Researcher: The target is the transcriptional activator HlyU from Gammaproteobacteria: MLGKWFKSLLGGSSSDDGSASGQGGPADTAATIEYQGFSIEAAPIPEGGQFRTAGFISGDNDGESKRIQFIRADTTGDRDSAIEHSLAKGKQIVDEQGKALLKRDYL

The starting nanobody, numbered sequentially along its chain, is: DVQLQESGGGLVQAGGSLRLSCAASGSLLSMEEVGWWRQAPGKEREFVARIDKSGSIRLADSVKGRFTISIDSAENTLALQMNRLKPEDTAVYYCFAIDKEPYWGQGTQVTVSS

Structure prediction before any mutation:
């Protein structure tokens, strides 16, 4: 249990200019597909030179539109790859959960 | 299922410091990633900092040099030390952990007055 899975805490490095690009702009849907009655948006999240697999799944829940973010741990340095991984992950979530996903606050 | 509970939020003047803590019901060391996100009023939730399974740390550009993330494995808690706080850091801060799926805490309010 004692710290065996992490190493020294001094890994940080990068510019610190208070970039505010993390608001509004991150809803940067890079691609959208329709899949089994859901809309899947690829919206990878920039993270210090990497792109985190993430996006949104939208659908109707008893007449109410829902748009729910999914976030995964996977990152890649290539934005186009992150888009494709995000779409693939969205499809996998729909395949595994079906309409039940619409009752969740996060994916 | 992992339960996450944040503490340490509050009101602080600009230039001040706060230390957030997150207690977990499951082993933080077994997660693919643990970290902190924040949400300011009227904005989407944004990334702040994380430690992955290999112990690699990543911080958002807006907090580098001011925030430090760490795990206390003996207490099974995740901490965020926040120094030189600015009004723009005002937000609800969420503890985050993920293995196959994400887990979120309920959040703790941090308010930085000018």
């Amino acid at each position: 249990m004692l710290g065996k899975w992490f190493k020294s805490l001094l890994g940080g490095s990068s510019s610190d200019d208070g970039s505010a690009s993390g608001q509004g702009g991150p809803a940067d849907t890079a691609a959208t597909i329709e899949y089994q009655g859901f809309s899947i948006e690829a919206a990878p999240i920039p993270e210090g030179g990497q792109f985190r697999t993430a996006g949104f799944i939208s659908g109707d829940n008893d007449g109410e539109s829902k748009r729910i973010q999914f976030i995964r741990a996977d990152t890649t340095g290539d934005r186009d790859s992150a888009i494709e991984h995000s779409l693939a992950k969205g499809k996998q979530i729909v395949d595994e959960q079906g309409k039940a996903l619409l009752k969740r606050d996060y994916l | 299922d992992v339960q996450l509970q944040e503490s340490g939020g509050g009101l602080v003047q600009a230039g001040g410091s706060l230390r957030l803590s997150c207690a977990a019901s499951g082993s933080l060391l077994s997660m693919e990633e643990v970290g902190w996100w924040r949400q300011a009023p009227g904005k989407e939730r944004e990334f702040v900092a994380r430690i992955d399974k290999s112990g690699s740390i990543r911080l958002a550009d807006s907090v580098k040099g001011r925030f430090t993330i760490s795990i206390d494995s003996a207490e099974n808690t995740l901490a965020l030390q926040m120094n030189r706080l600015k009004p723009e850091d005002t937000a609800v801060y969420y503890c985050f952990a993920i293995d196959k799926e994400p887990y979120w805490g309920q959040g703790t309010q941090v308010t930085v007055s000018s």

Modeller: All structures and binding outcomes here are computed, not measured.

Researcher: What do the binder edits Leu29Tyr in CDR1 and Ser54Thr in CDR2 do?

Modeller: They are predicted to be neutral. Neither position holds a steady contact before or after. The pose shifts, and binder Glu44 meets target Phe56 and Arg67 without a net benefit. The starting design remains the template, the best so far.

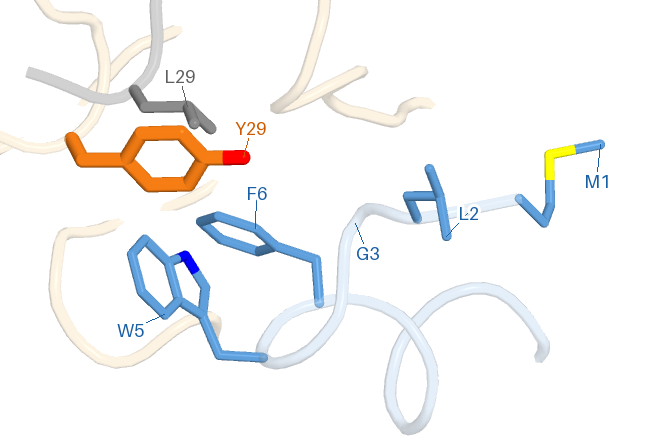
Leu29Tyr near target Trp5 and Phe6, with the old side chain gray, the new one orange and target residues blue. Here and below, any dashes link polar atoms that lie close in one sampled model; only those that persist from model to model count as bonds in the text.

Researcher: And Ser54Gly with Glu101Trp in CDR3?

Modeller: This pair is predicted to be strongly beneficial and enters the template. Glu101 forms a salt bridge with target Arg104, whereas tryptophan lies against Gln97, Arg104 and Leu107. The pose moves, and binder Lys100 pairs with target Glu96. Position 54 still makes no steady contact, so the broad indole ring is the likelier cause, though it isn't tested alone.

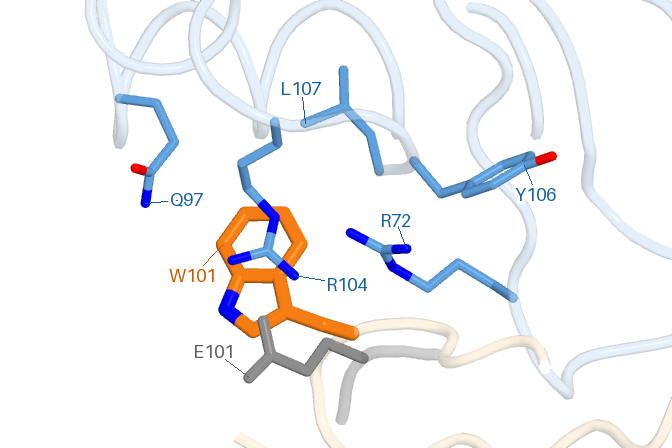
Glu101Trp with target Gln97, Arg104 and Leu107.

Researcher: What about Arg50Pro in CDR2, with Phe96Arg and Tyr103Phe in CDR3?

Modeller: I expect a much weaker binder, with no reliable placement on the target. In the template, Phe96 rests against target Ile71, Arg50 grazes target Arg52, and Tyr103 has no steady partner. A charge beside isoleucine or a proline distorting the binder's strand could each be responsible.

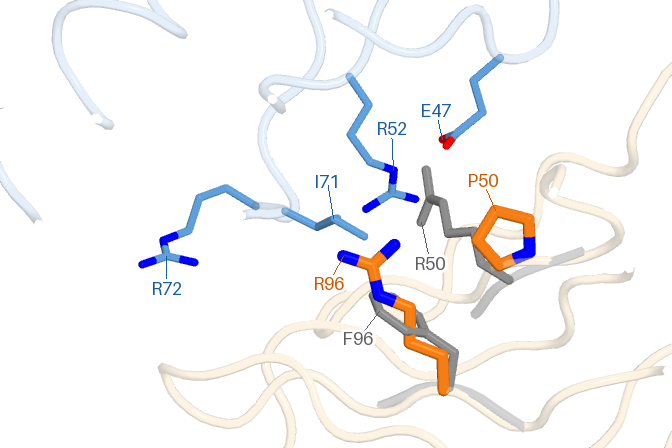
Phe96Arg and Arg50Pro, overlaid on the template's pose, near target Arg52 and Ile71.

Researcher: How does a round of Arg50Lys, Trp101Tyr and Pro102Val fare?

Modeller: It is predicted to be deleterious, so the template stays. Lys50 pairs with target Glu47, and Val102 adds target Ile71 to proline's partners, Tyr106 and Leu107. But the smaller Tyr101 keeps only target Arg104, and binder Arg58 and Lys100 lose their salt bridges. Those losses may outweigh the gains.

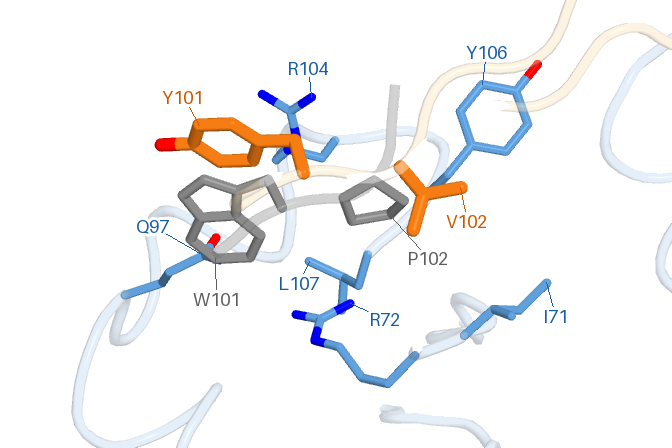
Pro102Val and Trp101Tyr near target Ile71, Arg104 and Leu107.

Researcher: Suppose we take Arg58Gln in CDR2 with Trp101Asn?

Modeller: The pair is predicted to be strongly deleterious, and no dependable complex emerges. It removes both Arg58's salt bridge to target Glu47 and the large ring at 101. Asparagine is probably too small and polar to cover the same surface.

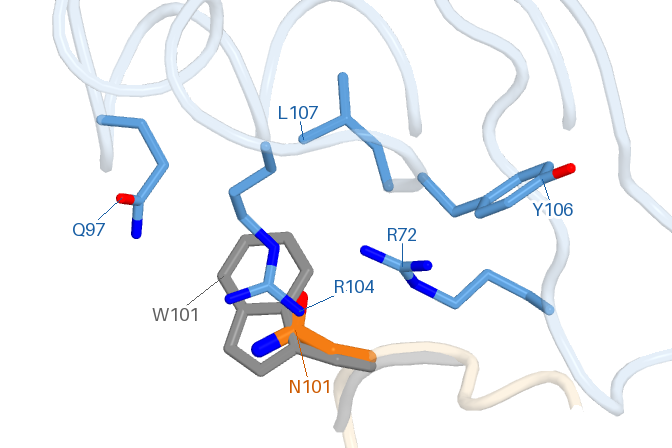
Trp101Asn, overlaid on the template's pose, near target Gln97, Arg104 and Leu107.

Researcher: And Arg58Asn with Pro102Val?

Modeller: This is expected to be a stronger binder and becomes the template. Asn58 makes no steady contact, but binder Arg50 takes over the salt bridge to target Glu47, so Arg58 looks dispensable. Val102 again adds target Ile71, a good match for its branched hydrocarbon. Binder Asp1 pairs with target Arg104, while binder Lys100 loses target Glu96, and binder Trp37 leaves target Arg52.

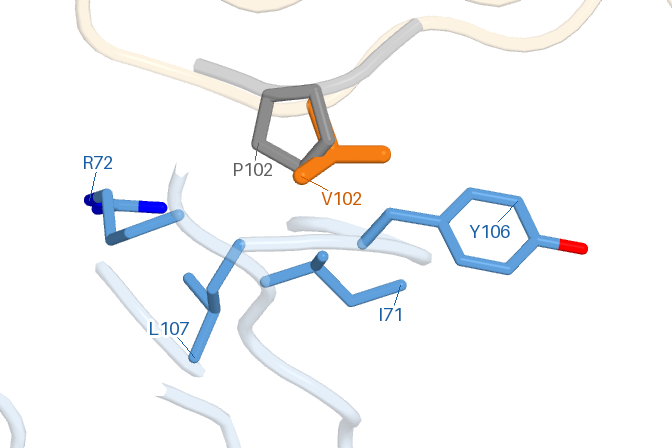
Pro102Val with target Ile71, Tyr106 and Leu107.

Researcher: What comes of Phe96Met, Lys100Gly and Val102Leu, all in CDR3?

Modeller: Together they are predicted to be beneficial, and all carry forward. Met96 gives up target Ile71 and only brushes Arg52. Gly100 keeps the backbone hydrogen bond to target Arg72, which needs no side chain. Leu102 holds target Ile71 and Tyr106 but releases Leu107. In the shifted pose, binder Ile98 also reaches target Ala73. The loop may settle better, but no single edit can take the credit.

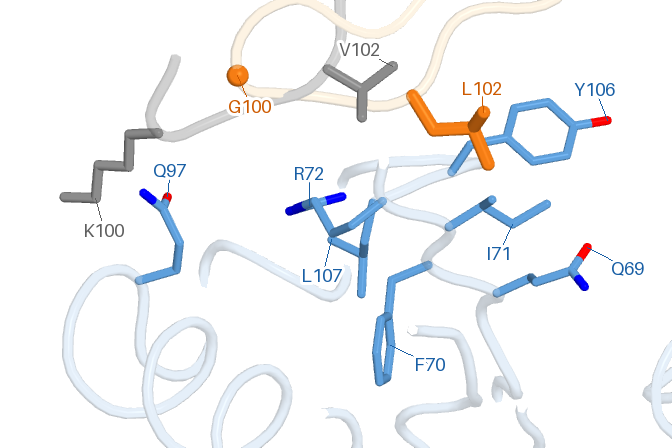
Val102Leu and Lys100Gly near target Ile71, Arg72 and Tyr106.

Researcher: How about Ile98Gln, Leu102Gln and Tyr103Ser in the same loop?

Modeller: Expect a far weaker binder, whose position cannot be predicted with confidence. In the template, Ile98 sits against target Ile71, Arg72 and Ala73, Leu102 against Ile71 and Tyr106, and Tyr103 skims target Arg104. Polar amides probably suit the greasy patch around Ile71 poorly, since burying them costs their hydrogen bonds to water.

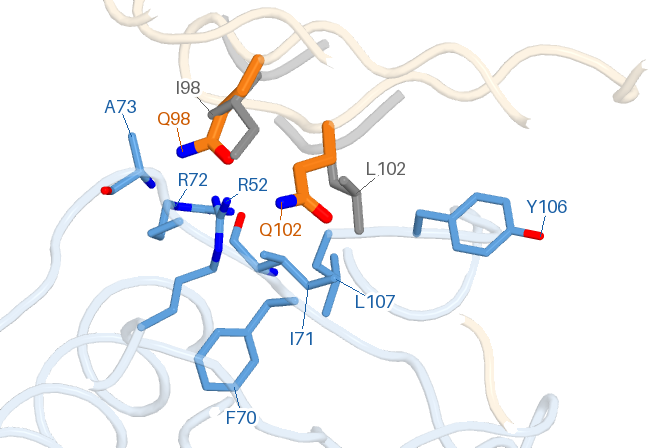
Leu102Gln and Ile98Gln, overlaid on the template's pose, near target Ile71, Ala73 and Tyr106.

Researcher: What if Gly100Lys and Leu102Pro restore the starting residues there?

Modeller: That is predicted to be deleterious. Lys100 keeps the backbone bond and regains target Glu96, but Pro102 trades target Ile71 and Tyr106 for Leu107 alone. The pose shifts, and binder Asp1 loses its salt bridge. The restored charge pair apparently cannot make up for these losses.

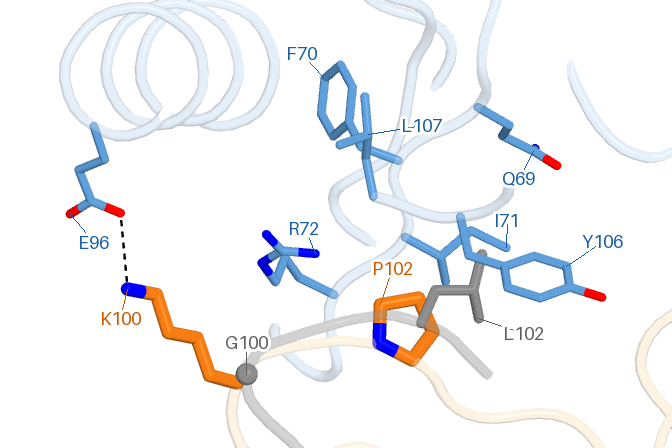
Leu102Pro and Gly100Lys near target Ile71, Glu96 and Leu107.

Researcher: And Gly54Ser with Trp101Asp?

Modeller: A much weaker binder is expected. Position 54 stays out of steady contact. Aspartate might seem a natural partner for target Arg104, yet it only grazes that residue, Arg72 and Gln97, and loses Leu107. The pose moves, breaking binder Gly100's backbone bond and Asp1's salt bridge. This suggests position 101 needs surface area more than negative charge.

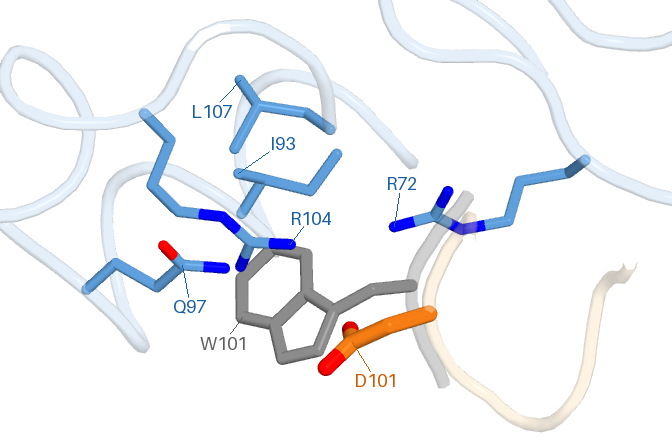
Trp101Asp near target Arg72, Gln97 and Arg104.

Researcher: What happens with Glu33Asp in CDR1, plus Arg50Lys and Leu102Gln?

Modeller: The set is predicted to be strongly deleterious, although many contacts survive. Asp33 keeps the salt bridge to target Arg52. Gln102 still meets target Ile71 and Tyr106, adding a hydrogen bond to Gln69's backbone. Lys50 retains target Glu47 but lacks arginine's bond to the Ala73 backbone, and Asp1 loses its pairing. Burying a polar group at 102 may contribute, but the contacts don't fully explain so large a drop.

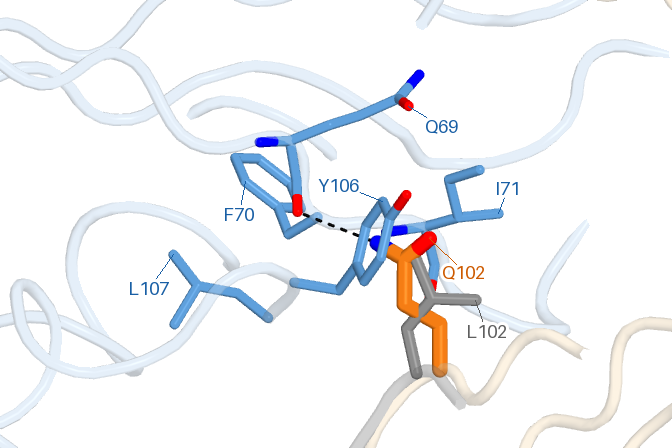
Leu102Gln with target Gln69, Ile71 and Tyr106.

Researcher: What does Ile98Phe with Trp101Gln give?

Modeller: The expectation is a far weaker binder, with no trustworthy pose. Phenylalanine is hydrophobic but may be too bulky for isoleucine's place against target Ile71, Arg72 and Ala73. Glutamine meanwhile removes the ring at 101, so the phenylalanine cannot be judged separately.

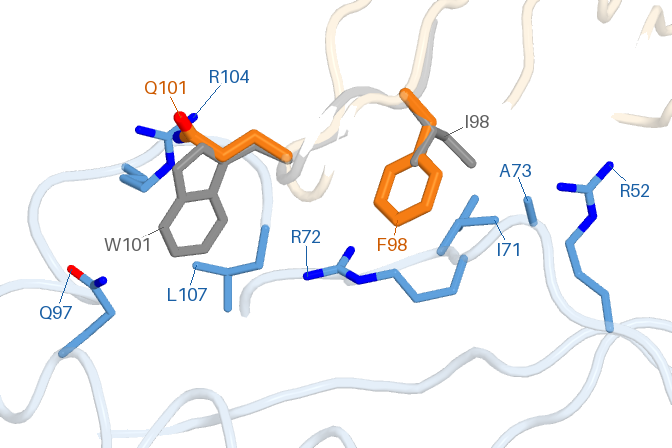
Ile98Phe and Trp101Gln, overlaid on the template's pose, near target Ile71, Ala73 and Arg104.

Researcher: And Glu33Ala with Gly100Arg?

Modeller: These are predicted to be highly deleterious, leaving the binding arrangement uncertain. Alanine cannot form Glu33's salt bridge with target Arg52. Arginine might disturb the backbone bond from position 100 to target Arg72, although lysine, also long and positive, preserves it.

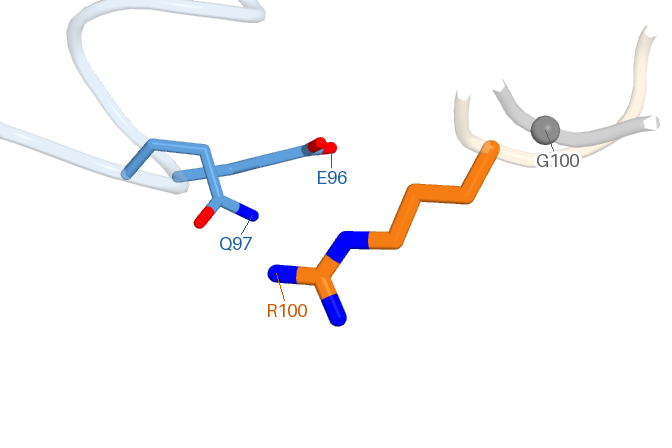
Gly100Arg near target Glu96 and Gln97.

Researcher: How do Arg50Pro, Gly100Arg and Tyr103Leu combine?

Modeller: Into what is expected to be a much weaker binder. Pro50 loses the salt bridge to target Glu47 and the hydrogen bond to Ala73, having no side-chain charge or donor. Arg100 merely brushes the target, without the backbone bond to Arg72. Leu103 is as peripheral as the tyrosine, and binder Ile98 slips off target Ala73.

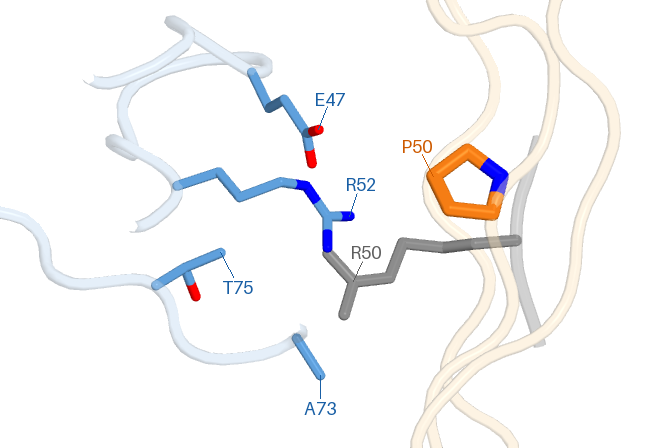
Arg50Pro near target Glu47, Arg52 and Ala73.

Researcher: What about Glu33Gly, Arg50His and Leu102Arg?

Modeller: This round is predicted to be severely deleterious. Gly33 loses the salt bridge to target Arg52. His50 hydrogen-bonds to that arginine but gives up target Glu47 and Ala73. Arg102 keeps target Ile71 and Tyr106 and bonds to Gln69's backbone, while binder Asp1 loses its pairing. The new hydrogen bonds seem poor compensation for the missing salt bridges.

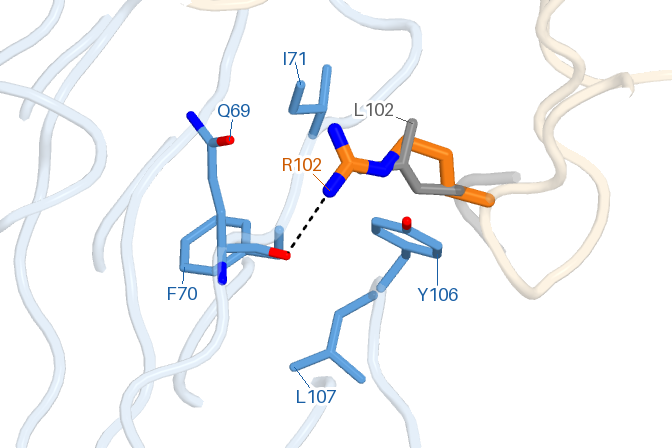
Leu102Arg with target Gln69, Ile71 and Tyr106.

Researcher: And Arg50Lys with Leu102Gly and Tyr103Gly?

Modeller: Here I expect a far weaker binder. Lys50 again keeps target Glu47 but misses Ala73, and both glycines make only glancing contact. The pose shifts, bringing binder Glu33 near the like-charged target Glu47. Removing leucine probably leaves the hydrophobic patch uncovered, and adjacent glycines may loosen the loop.

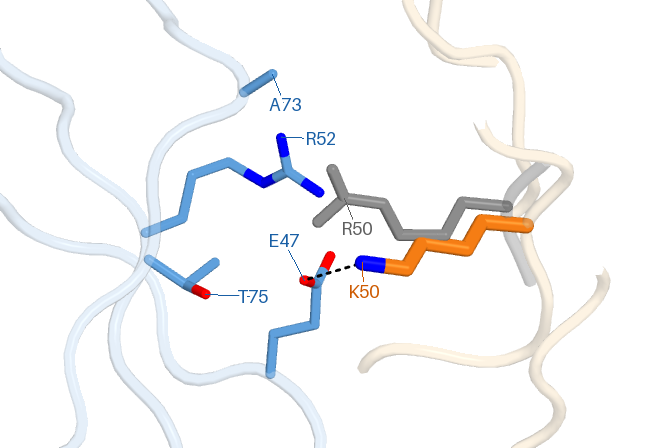
Arg50Lys near target Glu47, Arg52 and Ala73.

Researcher: Which design is best overall?

Modeller: The template from round seven, expected to be a far stronger binder than the start, with a confidently modelled interface. Relative to the start it carries Ser54Gly, Arg58Asn, Phe96Met, Lys100Gly, Glu101Trp and Pro102Leu.

Its sequence is: DVQLQESGGGLVQAGGSLRLSCAASGSLLSMEEVGWWRQAPGKEREFVARIDKGGSINLADSVKGRFTISIDSAENTLALQMNRLKPEDTAVYYCMAIDGWLYWGQGTQVTVSS

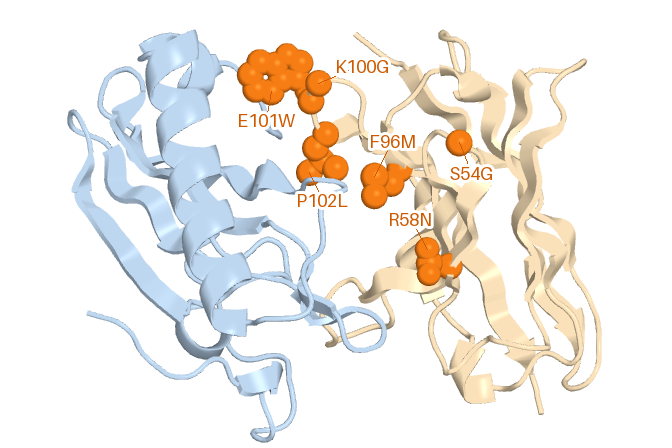
The final complex, with the target pale blue, the binder pale orange and side chains differing from the start as orange spheres.

Researcher: So what does this target want from a binder?

Modeller: The predictions favor a largely hydrophobic CDR3: tryptophan at 101 across target Gln97, Arg104 and Leu107, an aliphatic residue such as leucine at 102 against Ile71 and Tyr106, and isoleucine at 98 beside Ile71, Arg72 and Ala73. Glycine at 100 suffices for the backbone bond to target Arg72.

Around this, they favor binder Glu33 paired with target Arg52, and binder Arg50 reaching target Glu47 and the Ala73 backbone, despite the like-charged Arg52 nearby. From the framework, Asp1 pairs with target Arg104, while Trp37, Phe47 and Trp104 rest against target Ile45, Glu47 and Tyr106 respectively.

They disfavor smaller or polar residues at 101, polar residues or glycine at 102, arginine at 100, and replacing Glu33, Arg50 or Ile98. Since edits always come in groups, these preferences are inferences, best supported at positions 101 and 102.